# Nanobody variants against an archaeal DUF2087 protein

The starting design is a 120-residue nanobody modelled against a largely helical patch of an archaeal DUF2087 domain-containing protein.

Target: MSRLKGLWTILGDIDDPGEREELALVATAIQVHFPDGAVRERSVVEFMAIRFRWPASRTRRRLDALVSLGVLRCTRDLADNWTKVFQVVDRPHVPAAAAVELGA

Starting design: EVQLLESGGGEVQPGGSLRLSCAASGFTVSDYLMSWYRQAPGKQREWVSVILSDGDIFYAESVKGRFTISRDNAKNTLYLQMSSLRAEDTAVYYCAKDDTDNEDEISDYWGQGTLVTVKP

The two are predicted to dock like this:
Amino acid sequence: MSRLKGLWTILGDIDDPGEREELALVATAIQVHFPDGAVRERSVVEFMAIRFRWPASRTRRRLDALVSLGVLRCTRDLADNWTKVFQVVDRPHVPAAAAVELGA
Amino acid sequence: EVQLLESGGGEVQPGGSLRLSCAASGFTVSDYLMSWYRQAPGKQREWVSVILSDGDIFYAESVKGRFTISRDNAKNTLYLQMSSLRAEDTAVYYCAKDDTDNEDEISDYWGQGTLVTVKP
Repeated sequence: MSRLKGLWTILGDIDDPGEREELALVATAIQVHFPDGAVRERSVVEFMAIRFRWPASRTRRRLDALVSLGVLRCTRDLADNWTKVFQVVDRPHVPAAAAVELGA
Repeated sequence: EVQLLESGGGEVQPGGSLRLSCAASGFTVSDYLMSWYRQAPGKQREWVSVILSDGDIFYAESVKGRFTISRDNAKNTLYLQMSSLRAEDTAVYYCAKDDTDNEDEISDYWGQGTLVTVKP
């Protein structure tokens, strides 16, 4: 099950290739390295800092953009000082044809 | 004052094992992102492994399956268990506290390093 099918279609509307690559990097990092459940903003910030030396502000901006694009959903954890929690949006009905658009 | 003191380095044969330790003072290890880096002679320092503040663990591809990061909260100590060591693992190994509290920069605190030599 890949929740990132169609990512490049969604990102195709982003004009700046650098912005597109950074958005894909964050979304892919979440899917690959935090595959189940919700992931805390702090964990994504720390991961991007260690792997790519991104300052926290860049990571937060890309997370916000991915929420606006519908790639991520964001909720807040009231029990943990209202911290932001991100999850890749589940696409419950991705037809096999869409996944195999290569052959059609 | 933040202090990190690495130990456990030494000489080992290929395929051997070593356990590195990083005794921390001035902060609580379990509250922060803690990492291991290494620097071979003439090369840039490279990331090896990290334990995030929430406990999630990641490894560089070159060490996956061979190295294990852990921490002991009672001793305020970070560990790196290294096994199946290879010549390319020869380096000075550094423990680091990578502080991301500042929005615009990452502030790193480092130990003095401990040398690991894997004999040819």

All structures and outcomes here are computed, and none has been measured. Numbering runs sequentially along each chain.

The binder's Leu33, Trp47 and Val50 gather around target Ile50. CDR2 covers target Phe34 and Phe47 and hydrogen-bonds to Arg42, Ser43 and Glu46, while CDR3 reaches the target's Arg53, Ser57 and Arg60. Each design is made from, and compared with, the best so far, called the reference.

## Ser53 to Tyr

Binder Ser53 hydrogen-bonds to target Arg42 and Glu46. In simulations of the complex, the Tyr variant is predicted to bind about as favorably as the reference, which stays. The ring lies against target Arg42, Ser43 and Glu46, and the backbone bond to Glu46 survives, so packing may offset the lost side-chain bonds.

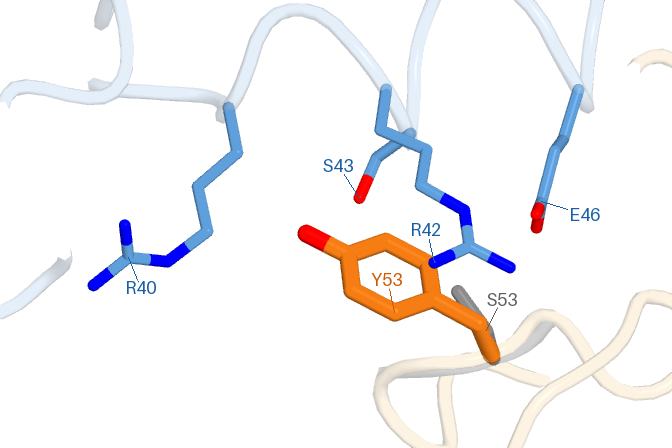
Ser53 to Tyr (old side chain gray, new orange), with target Arg40, Arg42, Ser43 and Glu46 in blue. These views use one predicted model apiece and draw its polar contacts as dashes; some don't hold up in repeat predictions, and the text doesn't count them.

## Leu33 to Arg, Phe58 to Val, Asp104 to Val

Binder Leu33 touches target Glu46 and Ile50, Phe58 meets target His33, Phe34 and Phe47, and Asp104 hydrogen-bonds to target Ser57. The variant's predicted affinity falls sharply. No reliable pose emerges, so the responsible change is unclear.

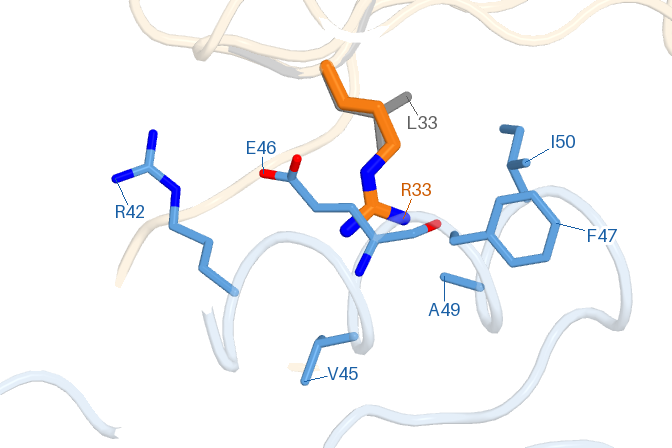
Leu33 to Arg, overlaid on the earlier pose, near target Glu46 and Ile50.

## Phe58 to Tyr, Asp104 to Phe

Binder Phe58 sits among the target's aromatic rings, and Asp104 bonds to target Ser57. Following these changes, the binder is predicted to bind much more weakly. Its placement is uncertain; either larger side chain could crowd the interface.

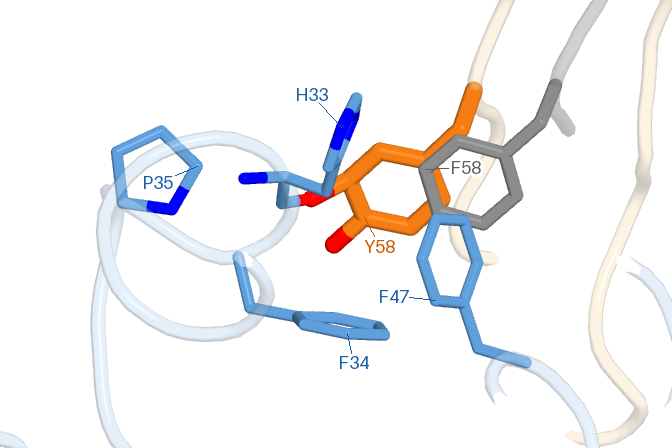
Phe58 to Tyr beside target His33, Phe34 and Phe47.

## Asp98 to Glu, Ser107 to Leu

Binder Asp98 only grazes target Ile50 and Arg53, and Ser107 has no lasting contact. This design is predicted to bind more favorably and becomes the reference. Glu98 forms a salt bridge with target Arg53, probably through its extra reach. Leu107 stays clear of the target, but may contribute indirectly.

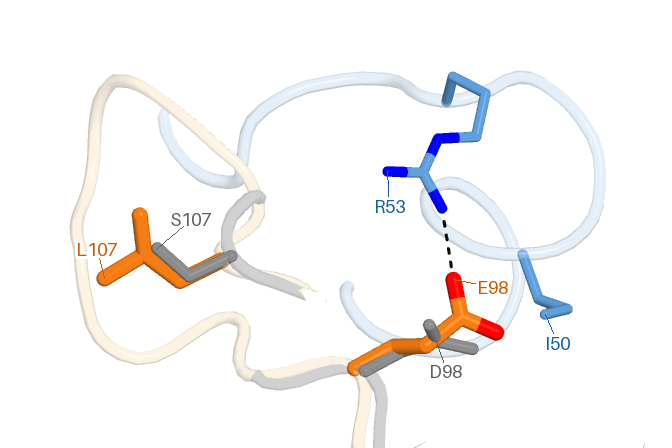
Asp98 to Glu and Ser107 to Leu, with target Ile50 and Arg53.

## Leu33 to Gly

Binder Leu33 rests against target Glu46 and Ile50. With Gly, computed affinity drops steeply. Gly33 hardly reaches either residue, and binder Trp47 also leaves target Ile50. New hydrogen bonds from binder Tyr37 apparently cannot replace that nonpolar packing.

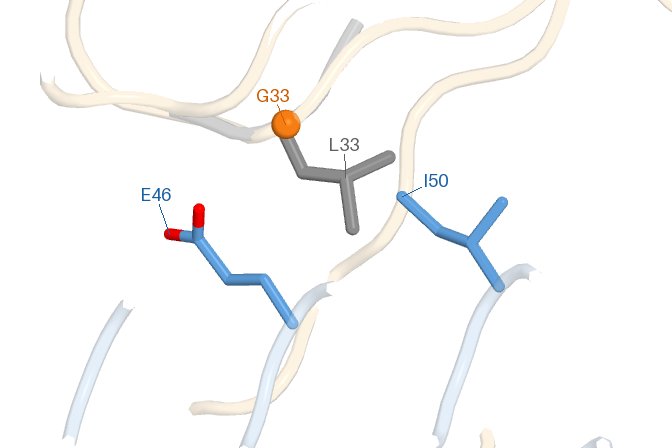
Leu33 to Gly beside target Glu46 and Ile50.

## Val50 to Ile

Binder Val50 contacts target Ile50. After the change to Ile, the binder is expected to bind more weakly. The new residue keeps that contact, but binder Trp47 loses it, suggesting little room for an extra carbon.

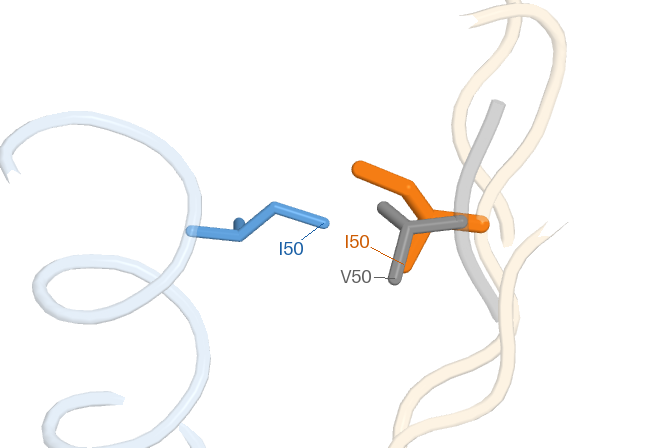
Binder Val50 to Ile against target Ile50.

## Ser35 to Met, Leu52 to Arg, Glu103 to Leu

Binder Ser35 brushes target Ile50, Leu52 lies on target Phe34, Ser43 and Glu46, and Glu103 makes backbone bonds with target Ala56 and Ser57. The variant is predicted to bind far less favorably than the reference. Without a dependable pose, contacts cannot explain the loss.

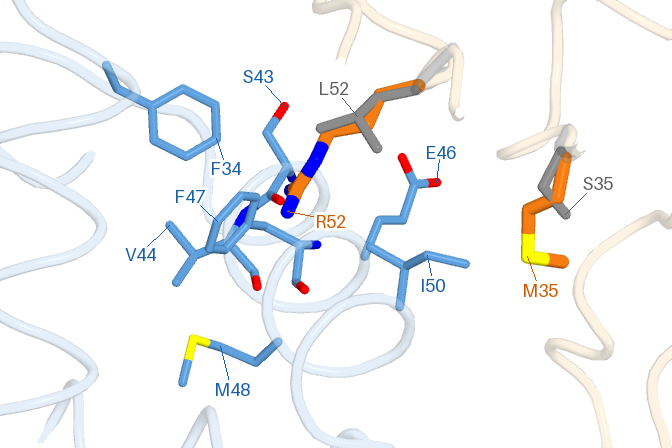
Leu52 to Arg and Ser35 to Met, overlaid on the earlier pose, near target Phe34, Glu46 and Ile50.

## Leu52 to Asn

Binder Leu52 spans target Phe34, Ser43 and Glu46. The Asn variant's predicted affinity decreases greatly, and it finds no convincing pose. Asn is similar in size but polar, so this site probably needs a nonpolar surface.

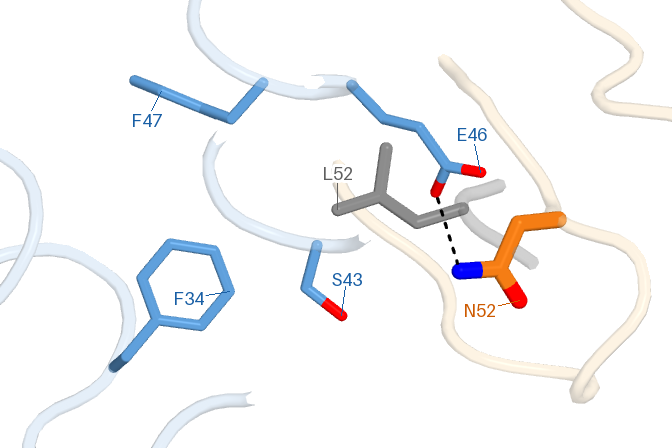
Leu52 to Asn among target Phe34, Ser43, Glu46 and Phe47.

## Ser53 to Arg, Asp101 to Asn

Binder Ser53 bonds to target Glu46, while Asp101 skims target Arg42. Following both changes, modelled binding is weaker. The new Arg makes a salt bridge with target Glu46, and Asn101 has no stable partner. Binder Asp31 and Thr100 lose target Arg42 and Val45 respectively, which may outweigh the bridge.

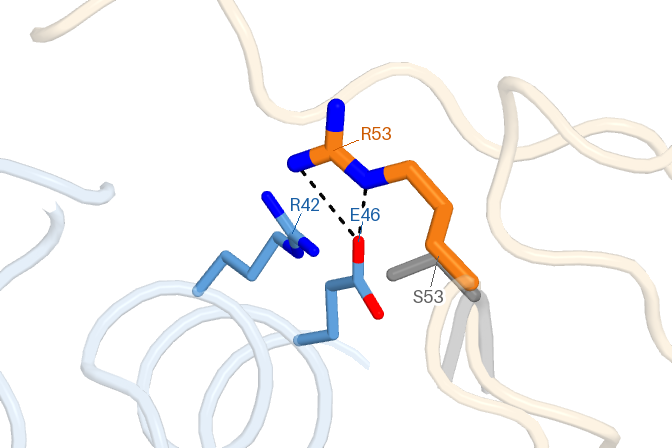
Ser53 to Arg beside target Arg42 and Glu46.

## Asp54 to Ala

Binder Asp54 hydrogen-bonds to target Ser43. The Ala variant is predicted to bind more favorably and is carried forward as the reference. Ala54 scarcely meets that serine, so contacts alone do not explain the gain. Perhaps stripping water from the carboxylate costs more than its bond returns.

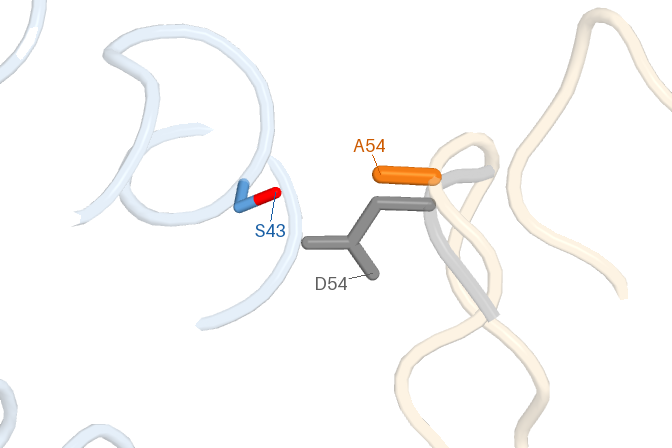
Asp54 to Ala beside target Ser43.

## Leu52 to Ile, Ala54 to Thr, Phe58 to Val

Binder Leu52 and Phe58 both touch target Phe34, and Ala54 lies near target Ser43. Computed affinity declines sharply. Thr54 bonds to the serine, but neither Ile52 nor Val58 holds the contact with target Phe34, a plausible source of the loss.

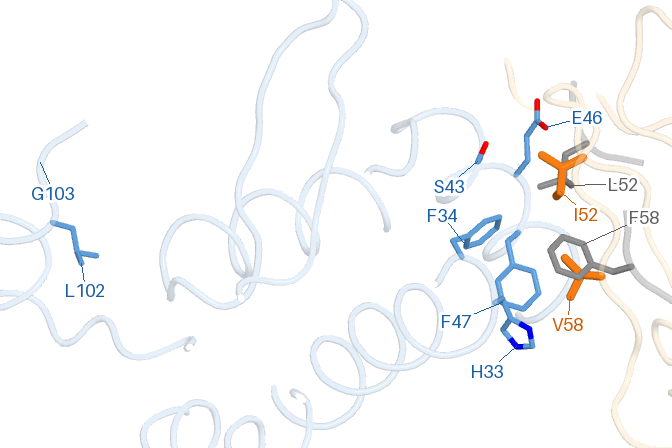
Leu52 to Ile and Phe58 to Val around target His33, Phe34 and Phe47.

## Leu33 to Ile, Ile106 to Asp

Binder Leu33 contacts target Glu46 and Ile50, and Ile106 nestles against target Ala49, Arg53 and Trp54. With these changes, the binder is predicted to bind far more weakly. Ile33 keeps its partners, but Asp106 disengages, the pose shifts, and binder Glu98 loses its salt bridge. Replacing nonpolar packing with a charge may be the cause.

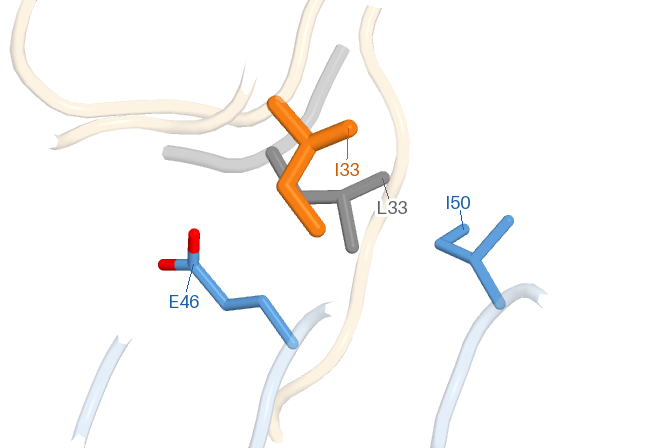
Leu33 to Ile beside target Glu46 and Ile50.

## Glu103 to Asp, Ile106 to Asp, Asp108 to Ile

Binder Glu103 and Asp108 form salt bridges with target Arg60 and Arg53 respectively, and Ile106 covers target Ala49, Arg53 and Trp54. The variant is expected to bind less favorably than the reference. Asp103 still bonds to target Ala56 and Ser57, but both original bridges disappear. Asp106 trades its packing for a bridge to target Arg53, seemingly only partial compensation.

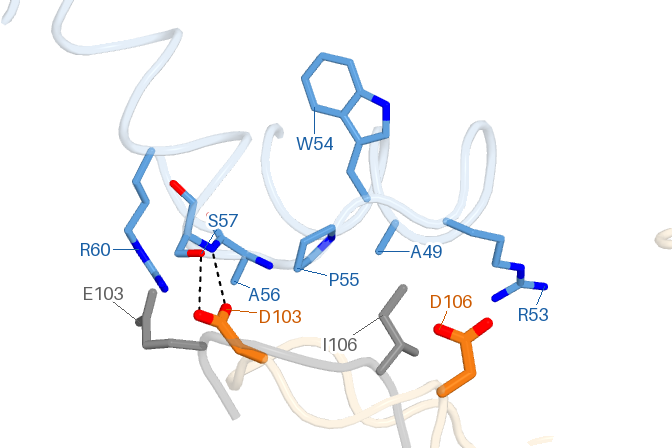
Glu103 to Asp and Ile106 to Asp, with target Arg53, Ala56, Ser57 and Arg60.

## Tyr32 to Arg, Asp56 to Tyr, Glu98 to Ile

Binder Tyr32 grazes target Arg42 and Glu46, Asp56 touches target Phe34, and Glu98 pairs with target Arg53. Predicted affinity increases, making this design the reference. Tyr56 lies against target Phe34 and Ser43, and Ile98 against target Ile50. This packing may outweigh the lost salt bridge and Arg32's like charge near target Arg42, though no change is tested alone.

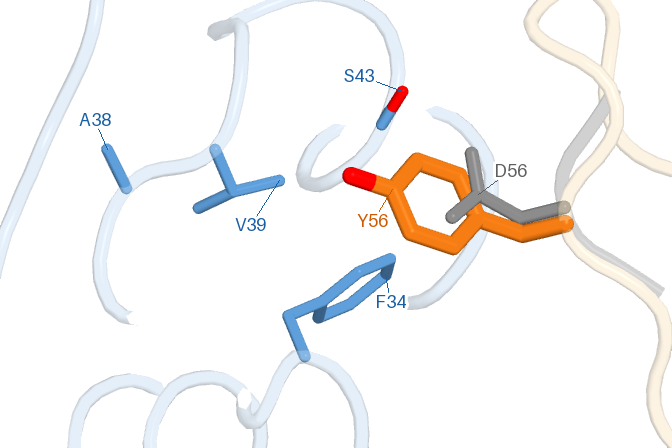
Asp56 to Tyr near target Phe34, Ala38, Val39 and Ser43.

## Leu52 to Asp

Binder Leu52 still rests on target Phe34, Ser43 and Glu46. Following the change to Asp, expected binding is weaker. Asp52 bonds to target Ser43, but gives up packing and probably repels target Glu46. The contacts do not explain why the penalty is milder than for Asn in the earlier reference.

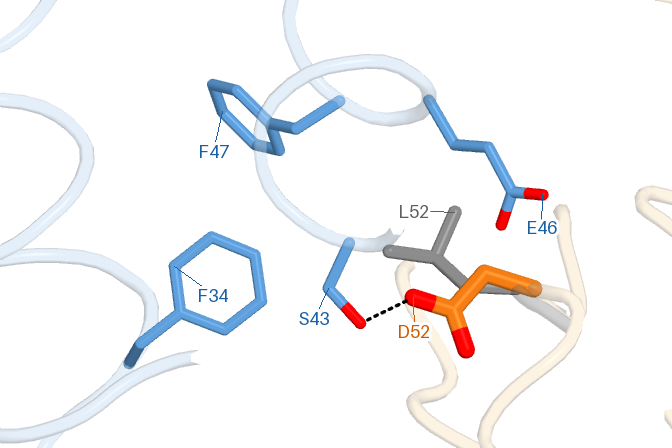
Leu52 to Asp among target Phe34, Ser43, Glu46 and Phe47.

## Arg32 to Tyr, Ile106 to Asp

Binder Arg32 sits near target Arg42, and Ile106 against target Ala49, Arg53 and Trp54. This design is predicted to bind far less favorably. Tyr32 makes only glancing contact, Asp106 makes none that lasts, and binder Ile98 leaves target Ile50. Earlier references carry Tyr32, so Asp106 is the likelier cause.

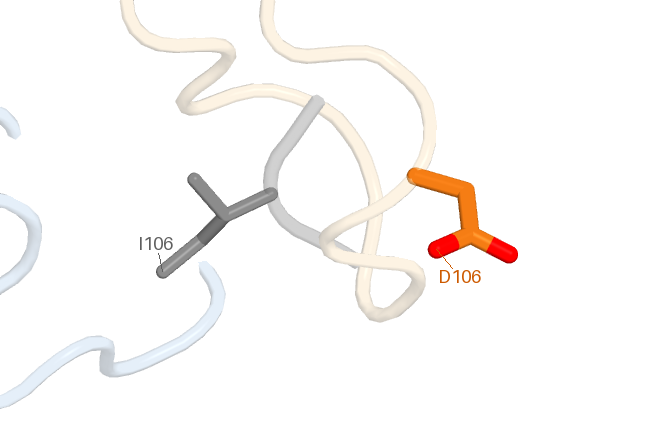
Ile106 to Asp, with the earlier binder overlaid on the new pose and no target residue drawn.

## Ile98 to Glu, Asn102 to Leu, Ile106 to Gln

Binder Ile98 touches target Ile50, Asn102 brushes target Ala56, and Ile106 occupies the patch beside target Trp54. Modelled affinity falls greatly. Glu98 regains its bridge to target Arg53, but Leu102 and Gln106 hold nothing steadily. Binder Glu103 loses its backbone bonds, suggesting that Ile106 helps seat CDR3.

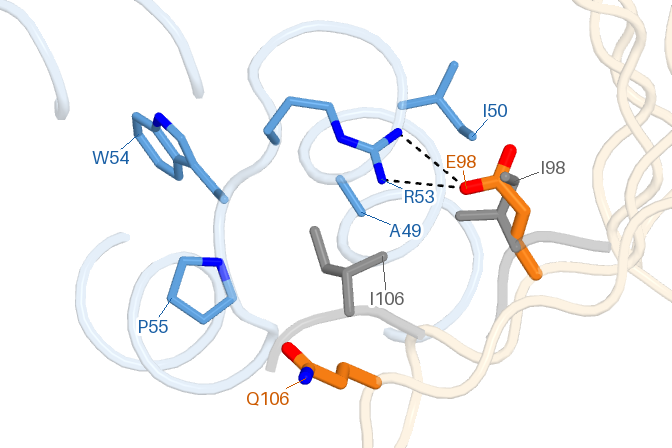
Ile106 to Gln and Ile98 to Glu, with target Ala49, Ile50, Arg53 and Trp54.

## Phe58 to Leu, Glu105 to Tyr

Binder Phe58 meets target His33, Phe34 and Phe47, while Glu105 skims target Pro55. After these changes, the binder is predicted to bind more weakly. Both new residues keep the same neighbors, so the reason is uncertain; Leu may fit the aromatic cluster less well than a flat ring.

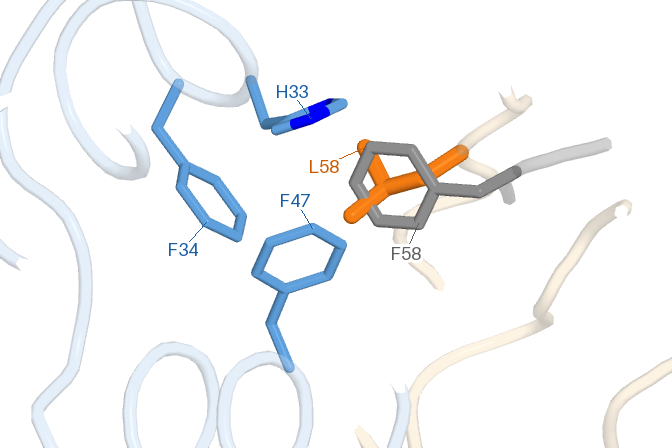
Phe58 to Leu beside target His33, Phe34 and Phe47.

## Thr100 to Val, Glu105 to Ser, Asp108 to Thr

Binder Thr100 lightly touches the target around Val45, Glu105 grazes target Pro55, and Asp108 pairs with target Arg53. The variant is expected to bind about as favorably as the reference, which is retained. Ser105 stays peripheral, and Val100's packing against target Val45 may balance the bridge that Thr108 cannot make.

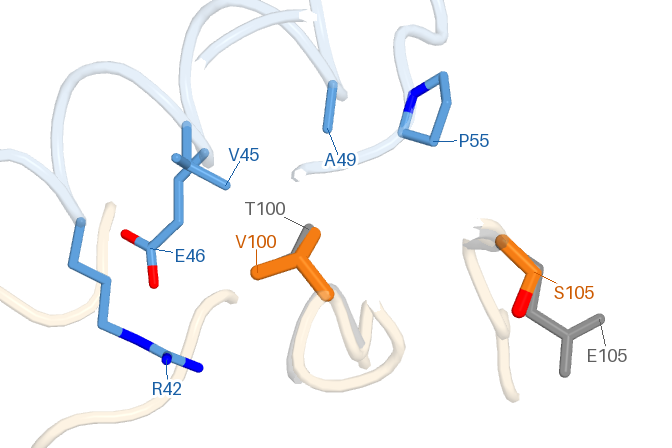
Thr100 to Val and Glu105 to Ser, with target Val45, Ala49 and Pro55.

## The best design and what the target favors

The best design carries Tyr32 to Arg, Asp54 to Ala, Asp56 to Tyr, Asp98 to Ile and Ser107 to Leu. Its interface is confidently modelled, and its predicted binding is far better than the starting design's.

Final sequence: EVQLLESGGGEVQPGGSLRLSCAASGFTVSDRLMSWYRQAPGKQREWVSVILSAGYIFYAESVKGRFTISRDNAKNTLYLQMSSLRAEDTAVYYCAKIDTDNEDEILDYWGQGTLVTVKP

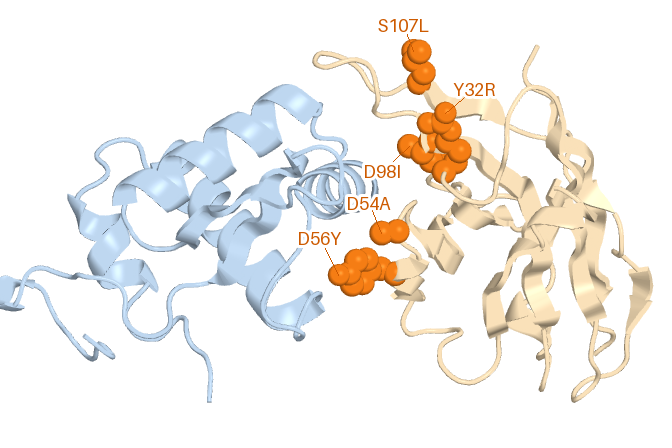
The final complex, with the target pale blue, the binder pale orange and side chains that differ from the start as orange spheres.

The predictions favor closely fitted nonpolar side chains on three patches. Target Ile50 takes binder Leu33, Trp47, Val50 and Ile98. The aromatic patch around target Phe34 takes binder Leu52 and the rings of Tyr56 and Phe58. Target Ala49, Arg53 and Trp54 take binder Ile106. Single changes support binder Leu33, Val50 and Leu52, whereas the evidence for positions 56, 58, 98 and 106 comes from combined changes.

Around these patches, the favored designs keep hydrogen bonds from binder position 53 to target Glu46, and from binder Glu103 to target Ala56 and Ser57. In the binder, position 53 accepts Ser or Tyr, and position 54 prefers Ala to Asp. The predictions argue against removing the Leu33 side chain, enlarging Val50, replacing Phe58, or putting polar residues at 52 or 106. A new hydrogen bond or salt bridge is unlikely to repay lost packing.